# Fitting a minibinder to WrbA

How do you grip a surface where greasy side chains sit right beside acids? Covering a methionine or a phenylalanine is usually rewarding, but taking water away from the carboxylate next door has a price. That is the problem posed by this site on WrbA, a putative flavodoxin protein from Bacillota.

Here is the target: MKANVIFHSVCGNTYIMAKMIHEKLNGHGIDSSLFRVQDENIDKIAGMFEVAREHLDEIKAVPVASAKDALDCDYIFMGCPTYFGNVSGQMKLYMDSLCDFWVDAKLYGTKLISFTTCGTPEGGGDFCLGAINTFAHHMGMIPMPVPSNLIPGKSLPAYGLMHYTGDMSDLRPCEDAEKAISAIVEMVAGGRI

And here is our 90-residue starting minibinder: SEEDEEHDREMRRLMRELVEVLKNGGDIREAEKLYFAFRKAFRERLGKDPSPEEAVRELRKLAGSEEEGEEMAEAYLEEYALYMAAAFYS

Predicted structure:
């Protein structure tokens, strides 16, 4: 079983989620590689905000995704921050780079689990997850739900994994994000999905 | 409570220091640290991040004079406007 994690991040919150996913996949003996989507503006933004500076070096240490890094996977975890109720422009460029795989149906049957970070509940994070899932449909991939009741006593977003970062992007993923990620990774590892 | 009063004193202290940093030609990195430390203290004390209105109201309440309250509120709103873009990058 191969499960790659492909993410875009600026302030580090989407990176923290991607790292948690990658580490938990490896902890279950699943072959997983972690890749970042290129952001040529990231140094400029890190110059403006400490929240971006804090994780800059860690993000830049992750290899840059190319189109081939989406091939030969049973699962792809794909995530980016929510920009104006949509995927980030950088993630959209990566998606567009997979056009030849649409032509040749090379991703057909690959399972996709979307994730996002969003400043507030009003910020349209569900639309971002929906856009990733819609991309998956067009590619012949299978977008996987996150049932809202997957963890007893908790209500989870249904369309993918989500973390609210606050209006300054300084609320880092923590125990609640870890629990949601663990639940999904355990279902992957146990063949439930 | 005594713990609540200690949090309130810390919030006031951070914002008075921010006012002084901005008055003295403002080290951008120091102002950033003080602004976010206040927001963390507010979250710890009141269980949520402040709206601009909530922050201003709380600062006026914490202040020892009307002038101090307005200075702290103005400093907060200036930094809020500067860092509002951070939410976009998530």
């Amino acid at each position: 079983m191969k499960a790659n994690v492909i993410f875009h991040s600026v302030c580090g919150n989407t990176y923290i989620m991607a790292k948690m996913i990658h580490e938990k996949l490896n902890g279950h003996g699943i072959d997983s590689s972690l890749f970042r989507v290129q952001d040529e503006n990231i140094d400029k933004i890190a110059g403006m905000f400490e929240v971006a500076r804090e994780h800059l070096d860690e993000i830049k240490a992750v290899p840059v995704a190319s189109a081939k890094d989406a091939l030969d996977c049973d699962y792809i975890f794909m995530g980016c921050p929510t920009y104006f109720g949509n995927v980030s422009g950088q993630m959209k460029l990566y998606m567009d780079s997979l056009c030849d795989f649409w032509v040749d149906a090379k991703l057909y049957g690959t399972k996709l689990i979307s994730f996002t970070t969003c400043g507030t509940p009003e910020g349209g994070g569900d639309f971002c997850l929906g856009a990733i899932n819609t991309f998956a449909h067009h590619m012949g991939m299978i977008p996987m739900p996150v049932p809202s009741n997957l963890i007893p006593g908790k209500s989870l977003p249904a369309y993918g994994l989500m973390h609210y970062t606050g209006d300054m992007s300084d609320l880092r993923p923590c125990e609640d994000a870890e629990k949601a990620i663990s639940a999904i990774v355990e279902m992957v590892a146990g063949g439930r999905i | 409570s005594e713990e609540d009063e200690e949090h309130d004193r810390e919030m006031r202290r951070l914002m008075r220091e921010l006012v002084e940093v901005l008055k003295n030609g403002g080290d951008i990195r120091e102002a950033e640290k003080l602004y976010f430390a206040f927001r963390k203290a507010f979250r710890e004390r009141l269980g949520k991040d402040p709206s601009p209105e909530e922050a201003v109201r709380e600062l006026r309440k914490l202040a020892g004079s009307e002038e101090e309250g307005e200075e702290m509120a103005e400093a907060y709103l200036e930094e809020y406007a500067l860092y509002m873009a951070a939410a976009f990058y998530s």

The binder meets the target mainly through its second and fourth helices and its C-terminal tip. Each round mutates the running best and is compared with it. Every structure and binding outcome here is predicted by computation, and none is measured.

## Round 1: D49Q

Predicted affinity for the D49Q variant goes up. The binder's loop aspartate sits near two target acids, D167 and D170. Glutamine instead hydrogen-bonds to target D170 and rests against target L171, probably turning repulsion into attraction. We carry D49Q forward.

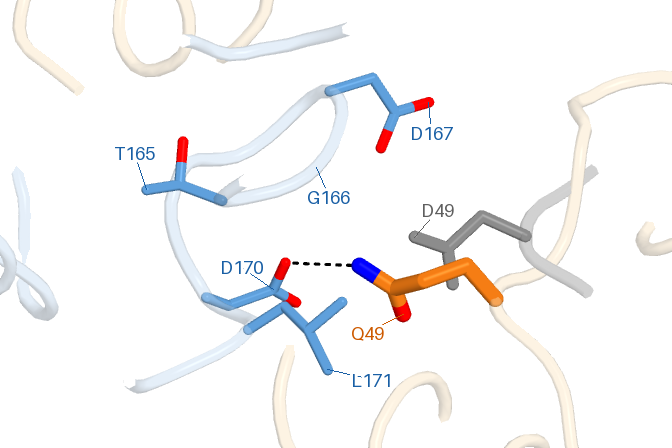
D49Q is shown with the old side chain gray, the new one orange, and target residues, including D167, D170 and L171, blue. Throughout, dashed lines are the polar contacts of just the one model drawn; the text goes by what most predictions agree on, which may be fewer bonds.

## Round 2: E32H, A86S and F88V

With these mutations included, the binder is expected to fall far below the running best. Beforehand, binder E32 pairs with target R53, A86 nestles against target F49 and M168, and F88 meets target Y83 and F84. The variant cannot be placed reliably, so we cannot say which change hurts.

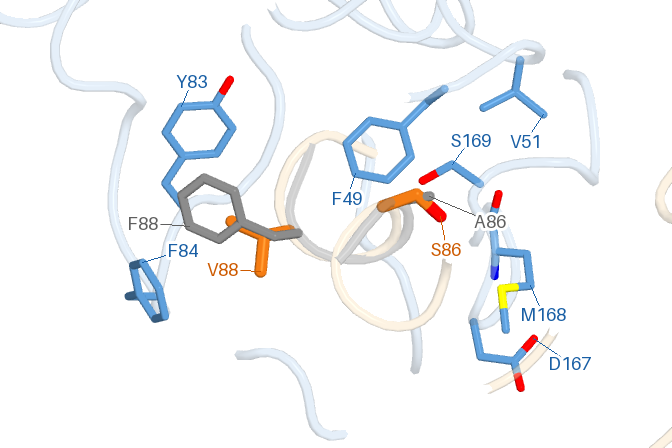
A86S and F88V appear with target F49, Y83, F84 and M168.

## Round 3: Q49H

The Q49H variant, set against the running best, is a weaker binder in the prediction. Histidine touches target G166, giving up glutamine's hold on target D170 and L171. That suggests glutamine offers more than just the absence of a negative charge, and it stays.

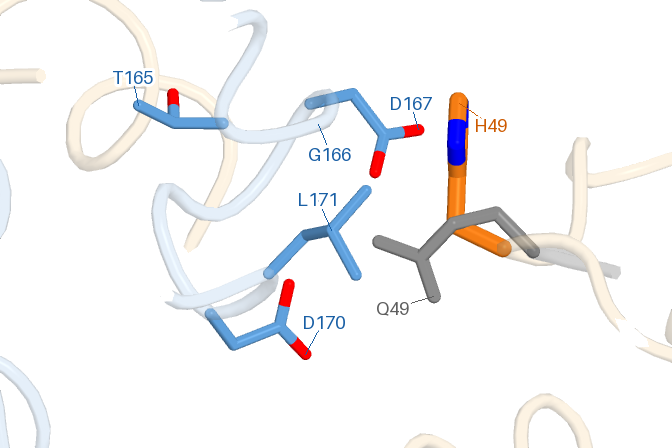
Q49H appears with target G166, D170 and L171.

## Round 4: M15R, F36Y and E66P

Versus the running best, this trio is predicted to bind far worse. Binder F36 lies against target V51, M168 and D170, while binder M15 and E66 make no lasting target contact. No dependable complex emerges. Proline could disrupt the fourth helix, but the three effects are not separated.

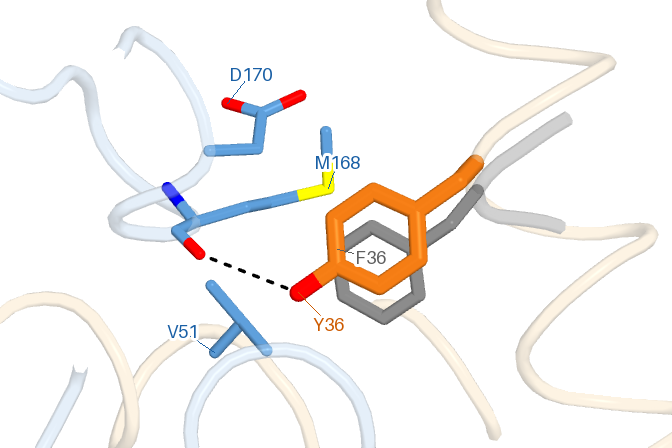
F36Y appears with target V51, M168 and D170.

## Round 5: R29L, F88W and Y89F

These mutations seem to hurt predicted binding badly. In the running best, R29 lies beside target R53, F88 meets two target rings, and Y89 covers target V10, I45 and F49. The aromatic swaps look mild, but without a trustworthy bound structure, contacts cannot explain the drop.

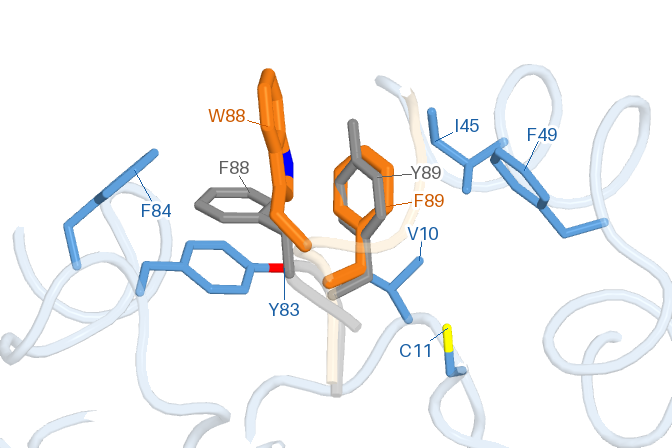
Y89F and F88W appear with target V10, I45, F49, Y83 and F84.

## Round 6: R39K

Predicted affinity for the R39K variant drops sharply. Binder R39 forms salt bridges to both target D167 and D170 while lying along target M168. Lysine keeps the charge, yet the variant finds no convincing position. The likely lesson is that arginine's broad, forked head suits these paired acids.

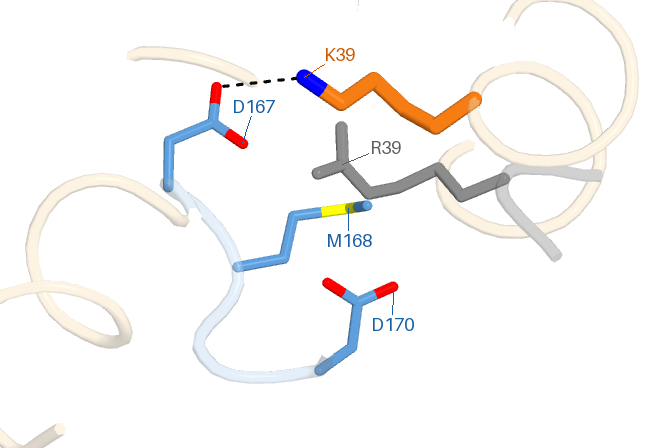
R39K appears with target D167, M168 and D170.

## Round 7: R29E, F36R and R39K

As long as this set is included, the binder is expected to underperform the running best. E29 approaches a like charge, target E50. R36 pairs with target E54 but leaves target V51. K39 bridges only target D167, and binder R43 also loses its bridge to target D170. Abandoning that acid may be costly, although the setback is smaller than with R39K alone.

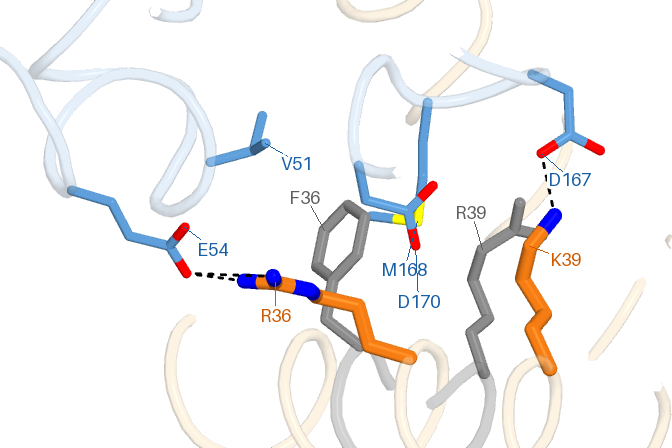
F36R and R39K appear with target E54, D167, M168 and D170.

## Round 8: Y83Q

The Y83Q variant is predicted to be a much weaker binder than the running best. The binder's tyrosine spans target F49 and M168, whereas glutamine reaches only the methionine. Binder R43 also loses its salt bridge to target D170. Both losses plausibly contribute in this background.

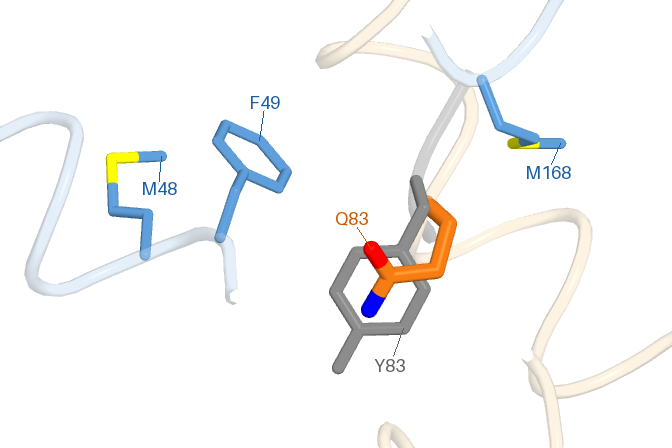
Binder mutation Y83Q appears with target M48, F49 and M168.

## Round 9: E32S, F36Y and Y83N

Versus the running best, this combination binds better in the model. S32 keeps a hydrogen bond to the backbone of target E50 and removes the neighboring like charge, though the salt bridge to target R53 goes. Y36 retains phenylalanine's contacts, reaches target E50 and hydrogen-bonds to the backbone of target M168. N83 touches only target F49.

Remember that F36Y also belonged to the losing set in round 4, so company matters and no single mutation gets the credit. All three go forward.

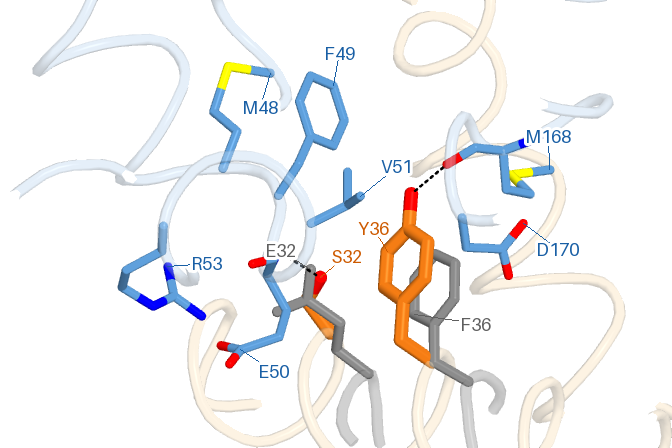
F36Y and E32S appear with target E50, V51, R53 and M168.

## Round 10: Y36R

Y36R seems to do major harm to predicted binding. Arginine gains a salt bridge to target E54, but approaches target R172 and gives up tyrosine's contacts with target E50, M168 and D170. Binder S32 loses its hydrogen bond too. Apparently one ion pair cannot replace a well-seated ring.

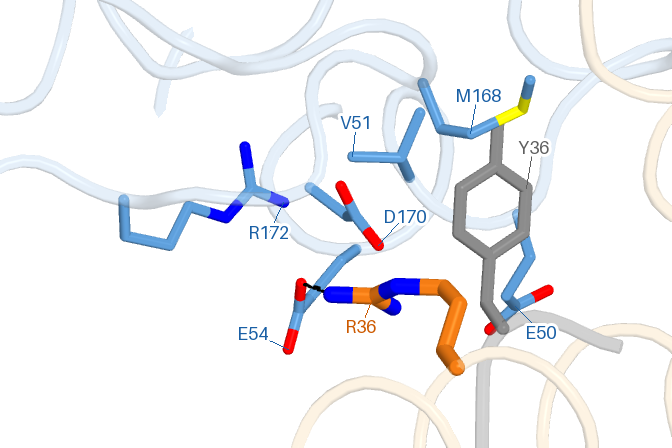
Y36R appears with target V51, E54, M168 and R172.

## Round 11: Y36D and Y80I

Predicted affinity for this variant falls steeply. Both binder tyrosines ordinarily touch target M168, and without them the binding arrangement is uncertain. Lost packing is one plausible cause, and a new acid near target E50 and D170 is another.

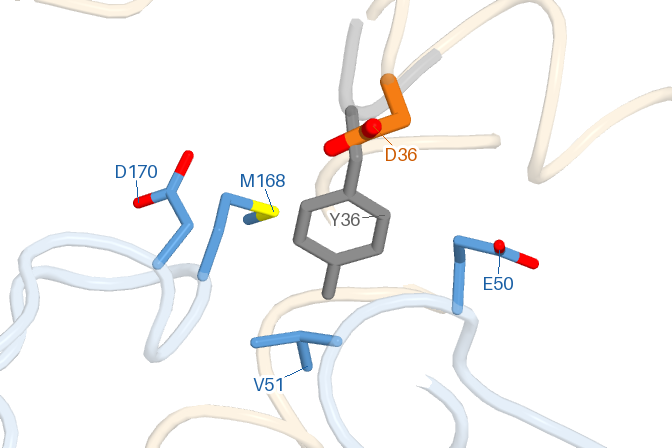
Y36D appears with target E50, V51, M168 and D170.

## Round 12: L82Y and F88I

With this pair included, the binder is expected to trail the running best. Y82 settles on target M48 and F49, where leucine only grazes the latter. But I88 keeps only target F84, losing target Y83, and binder A86 leaves target M168. Those losses may outweigh the added packing.

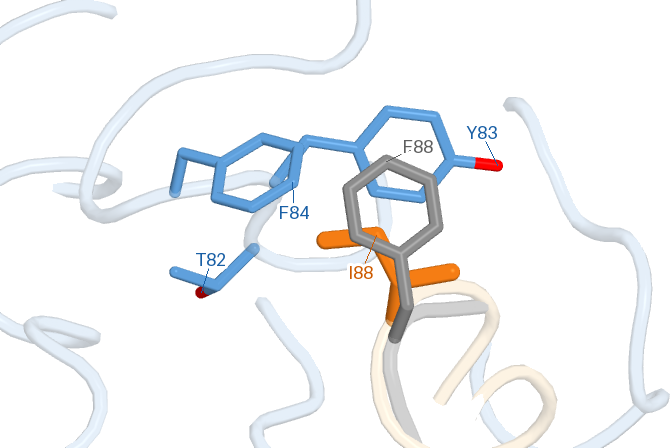
F88I appears with target T82, Y83 and F84.

## Round 13: Y35L and L82A

This variant, set against the running best, is a stronger predicted binder. L35 still touches target M168, and A82 still just brushes target F49. The new contacts lie elsewhere: binder Y80 hydrogen-bonds to target D167, and binder N83 reaches target M168. Perhaps smaller side chains let their neighbors settle. We keep both mutations.

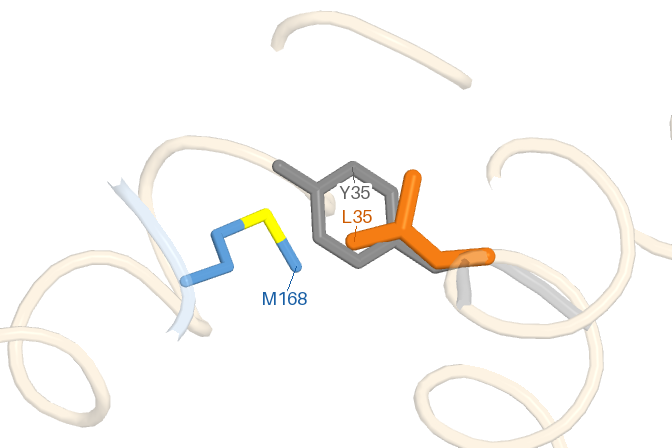
Y35L appears with target M168.

## Round 14: S90Y

Versus the running best, S90Y is computed to bind far worse. The binder's terminal serine tucks against target C118 and T165, its backbone hydrogen-bonding to target N13, T117 and S169. Tyrosine lies on target V10 and I45 instead, and that network disappears. The ring is probably too large for serine's niche.

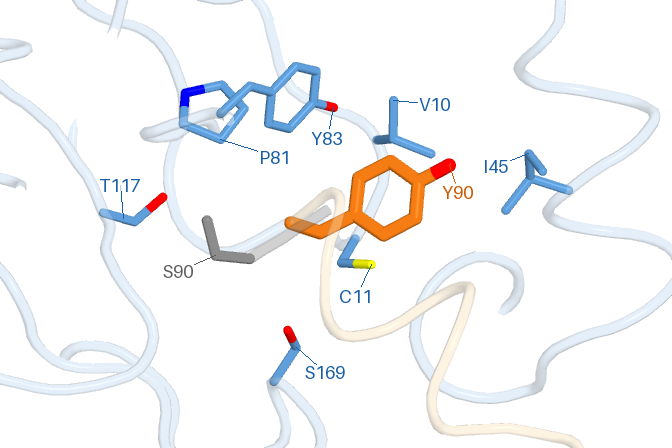
S90Y appears with target V10, I45, T117 and S169.

## Round 15: L35N, Y36A and R43K

Together, these seem to weaken predicted binding severely. N35 scarcely reaches target M168, A36 retains only target E50, and K43 stays on target L171 without arginine's bridge to target D170. Packing and charge pairing erode together, so we cannot divide the blame.

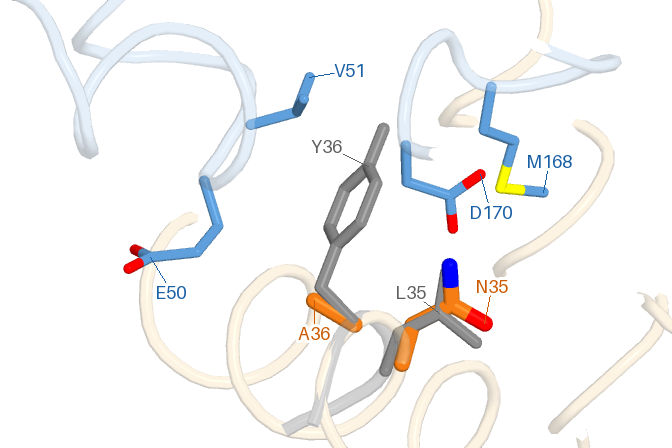
Y36A and L35N appear with target E50, V51, M168 and D170.

## Round 16: R39I, Q49R and A86V

Predicted affinity for this variant goes down a long way. I39 loses the salt bridges to target D167 and D170, while R49 picks up both. V86 keeps alanine's contacts and adds packing against target S169. The contacts alone do not explain so large a fall, though the arginine's location or valine's bulk may matter.

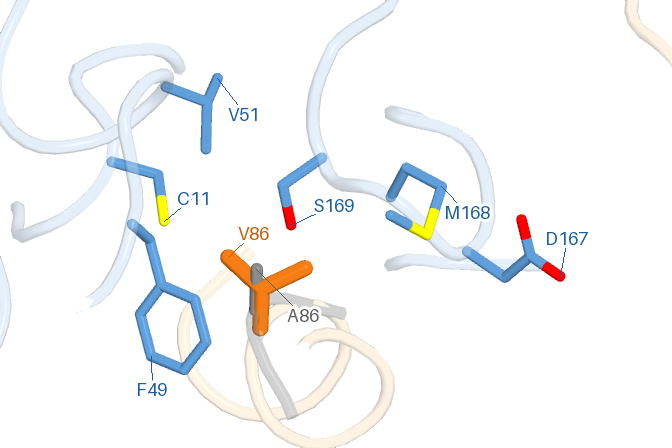
A86V appears with target F49, M168 and S169.

## Round 17: R29E, K33R and N83Q

With these included, the binder is expected to track the running best closely. E29 still touches target R53, and R33 still touches target E50. Q83 keeps both target F49 and M168, unlike in round 8, and adds a hydrogen bond to the backbone of target M48. With no clear net gain, the running best stands.

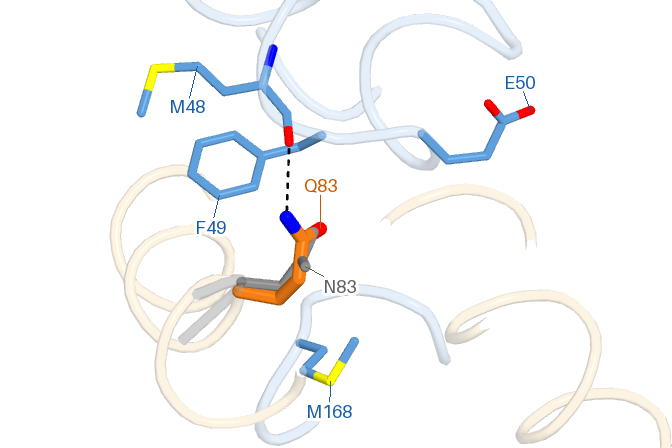
N83Q appears with target M48, F49 and M168.

## Round 18: S32D, R43Y and Y89M

Set against the running best, this variant is a far weaker predicted binder. D32 pairs with target R53 but puts an acid back beside target E50. Y43 forfeits the salt bridge to target D170, and M89 loses target F49. Binder Y36 also loses its hydrogen bond to target M168. Any of these could contribute.

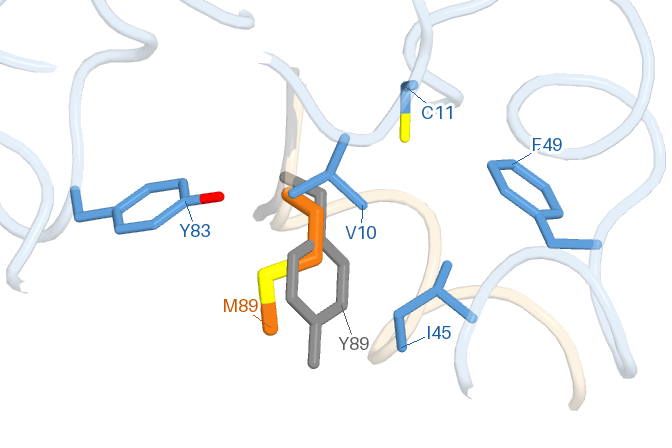
Y89M appears with target V10, I45, F49 and Y83.

## What this target wants

The overall best carries D49Q, E32S, F36Y, Y83N, Y35L and L82A. It is predicted to bind far better than the start, with a confidently modelled interface.

Here is its sequence: SEEDEEHDREMRRLMRELVEVLKNGGDIREASKLLYAFRKAFRERLGKQPSPEEAVRELRKLAGSEEEGEEMAEAYLEEYAANMAAAFYS

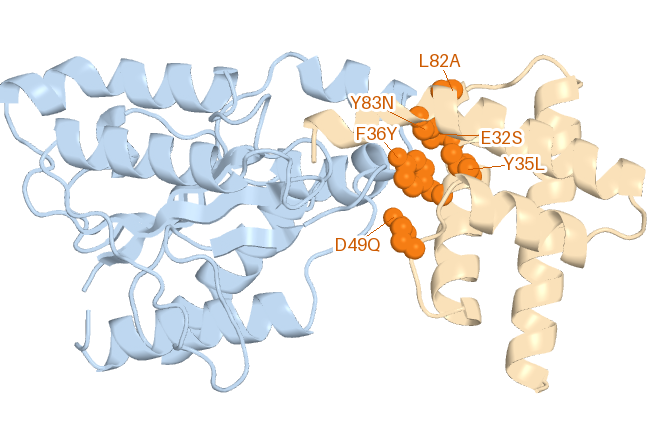
The final complex shows the target in pale blue and the binder in pale orange, with side chains that differ from the start as orange spheres.

First, the predictions favor surrounding target M168, here with binder L35, Y36, R39, Y80, N83 and A86. Tyrosine at 36 supplies both packing and a hydrogen bond to the target backbone. Smaller residues at 32, 35, 82 and 83 are favored in combination, with their individual merits unresolved.

Second, they favor suitable partners for target D167 and D170: arginine at binder position 39 and neutral glutamine at 49. Binder R43 joins that network, though it is only ever replaced alongside other mutations.

Third, they favor a small serine at binder position 90, following F88 and Y89 on the target's hydrophobic patches. The case for those two rings also rests on combined mutations.

What they discourage is an acid at binder position 49, lysine at 39, loss of the ring at 36, and a bulky aromatic at 90.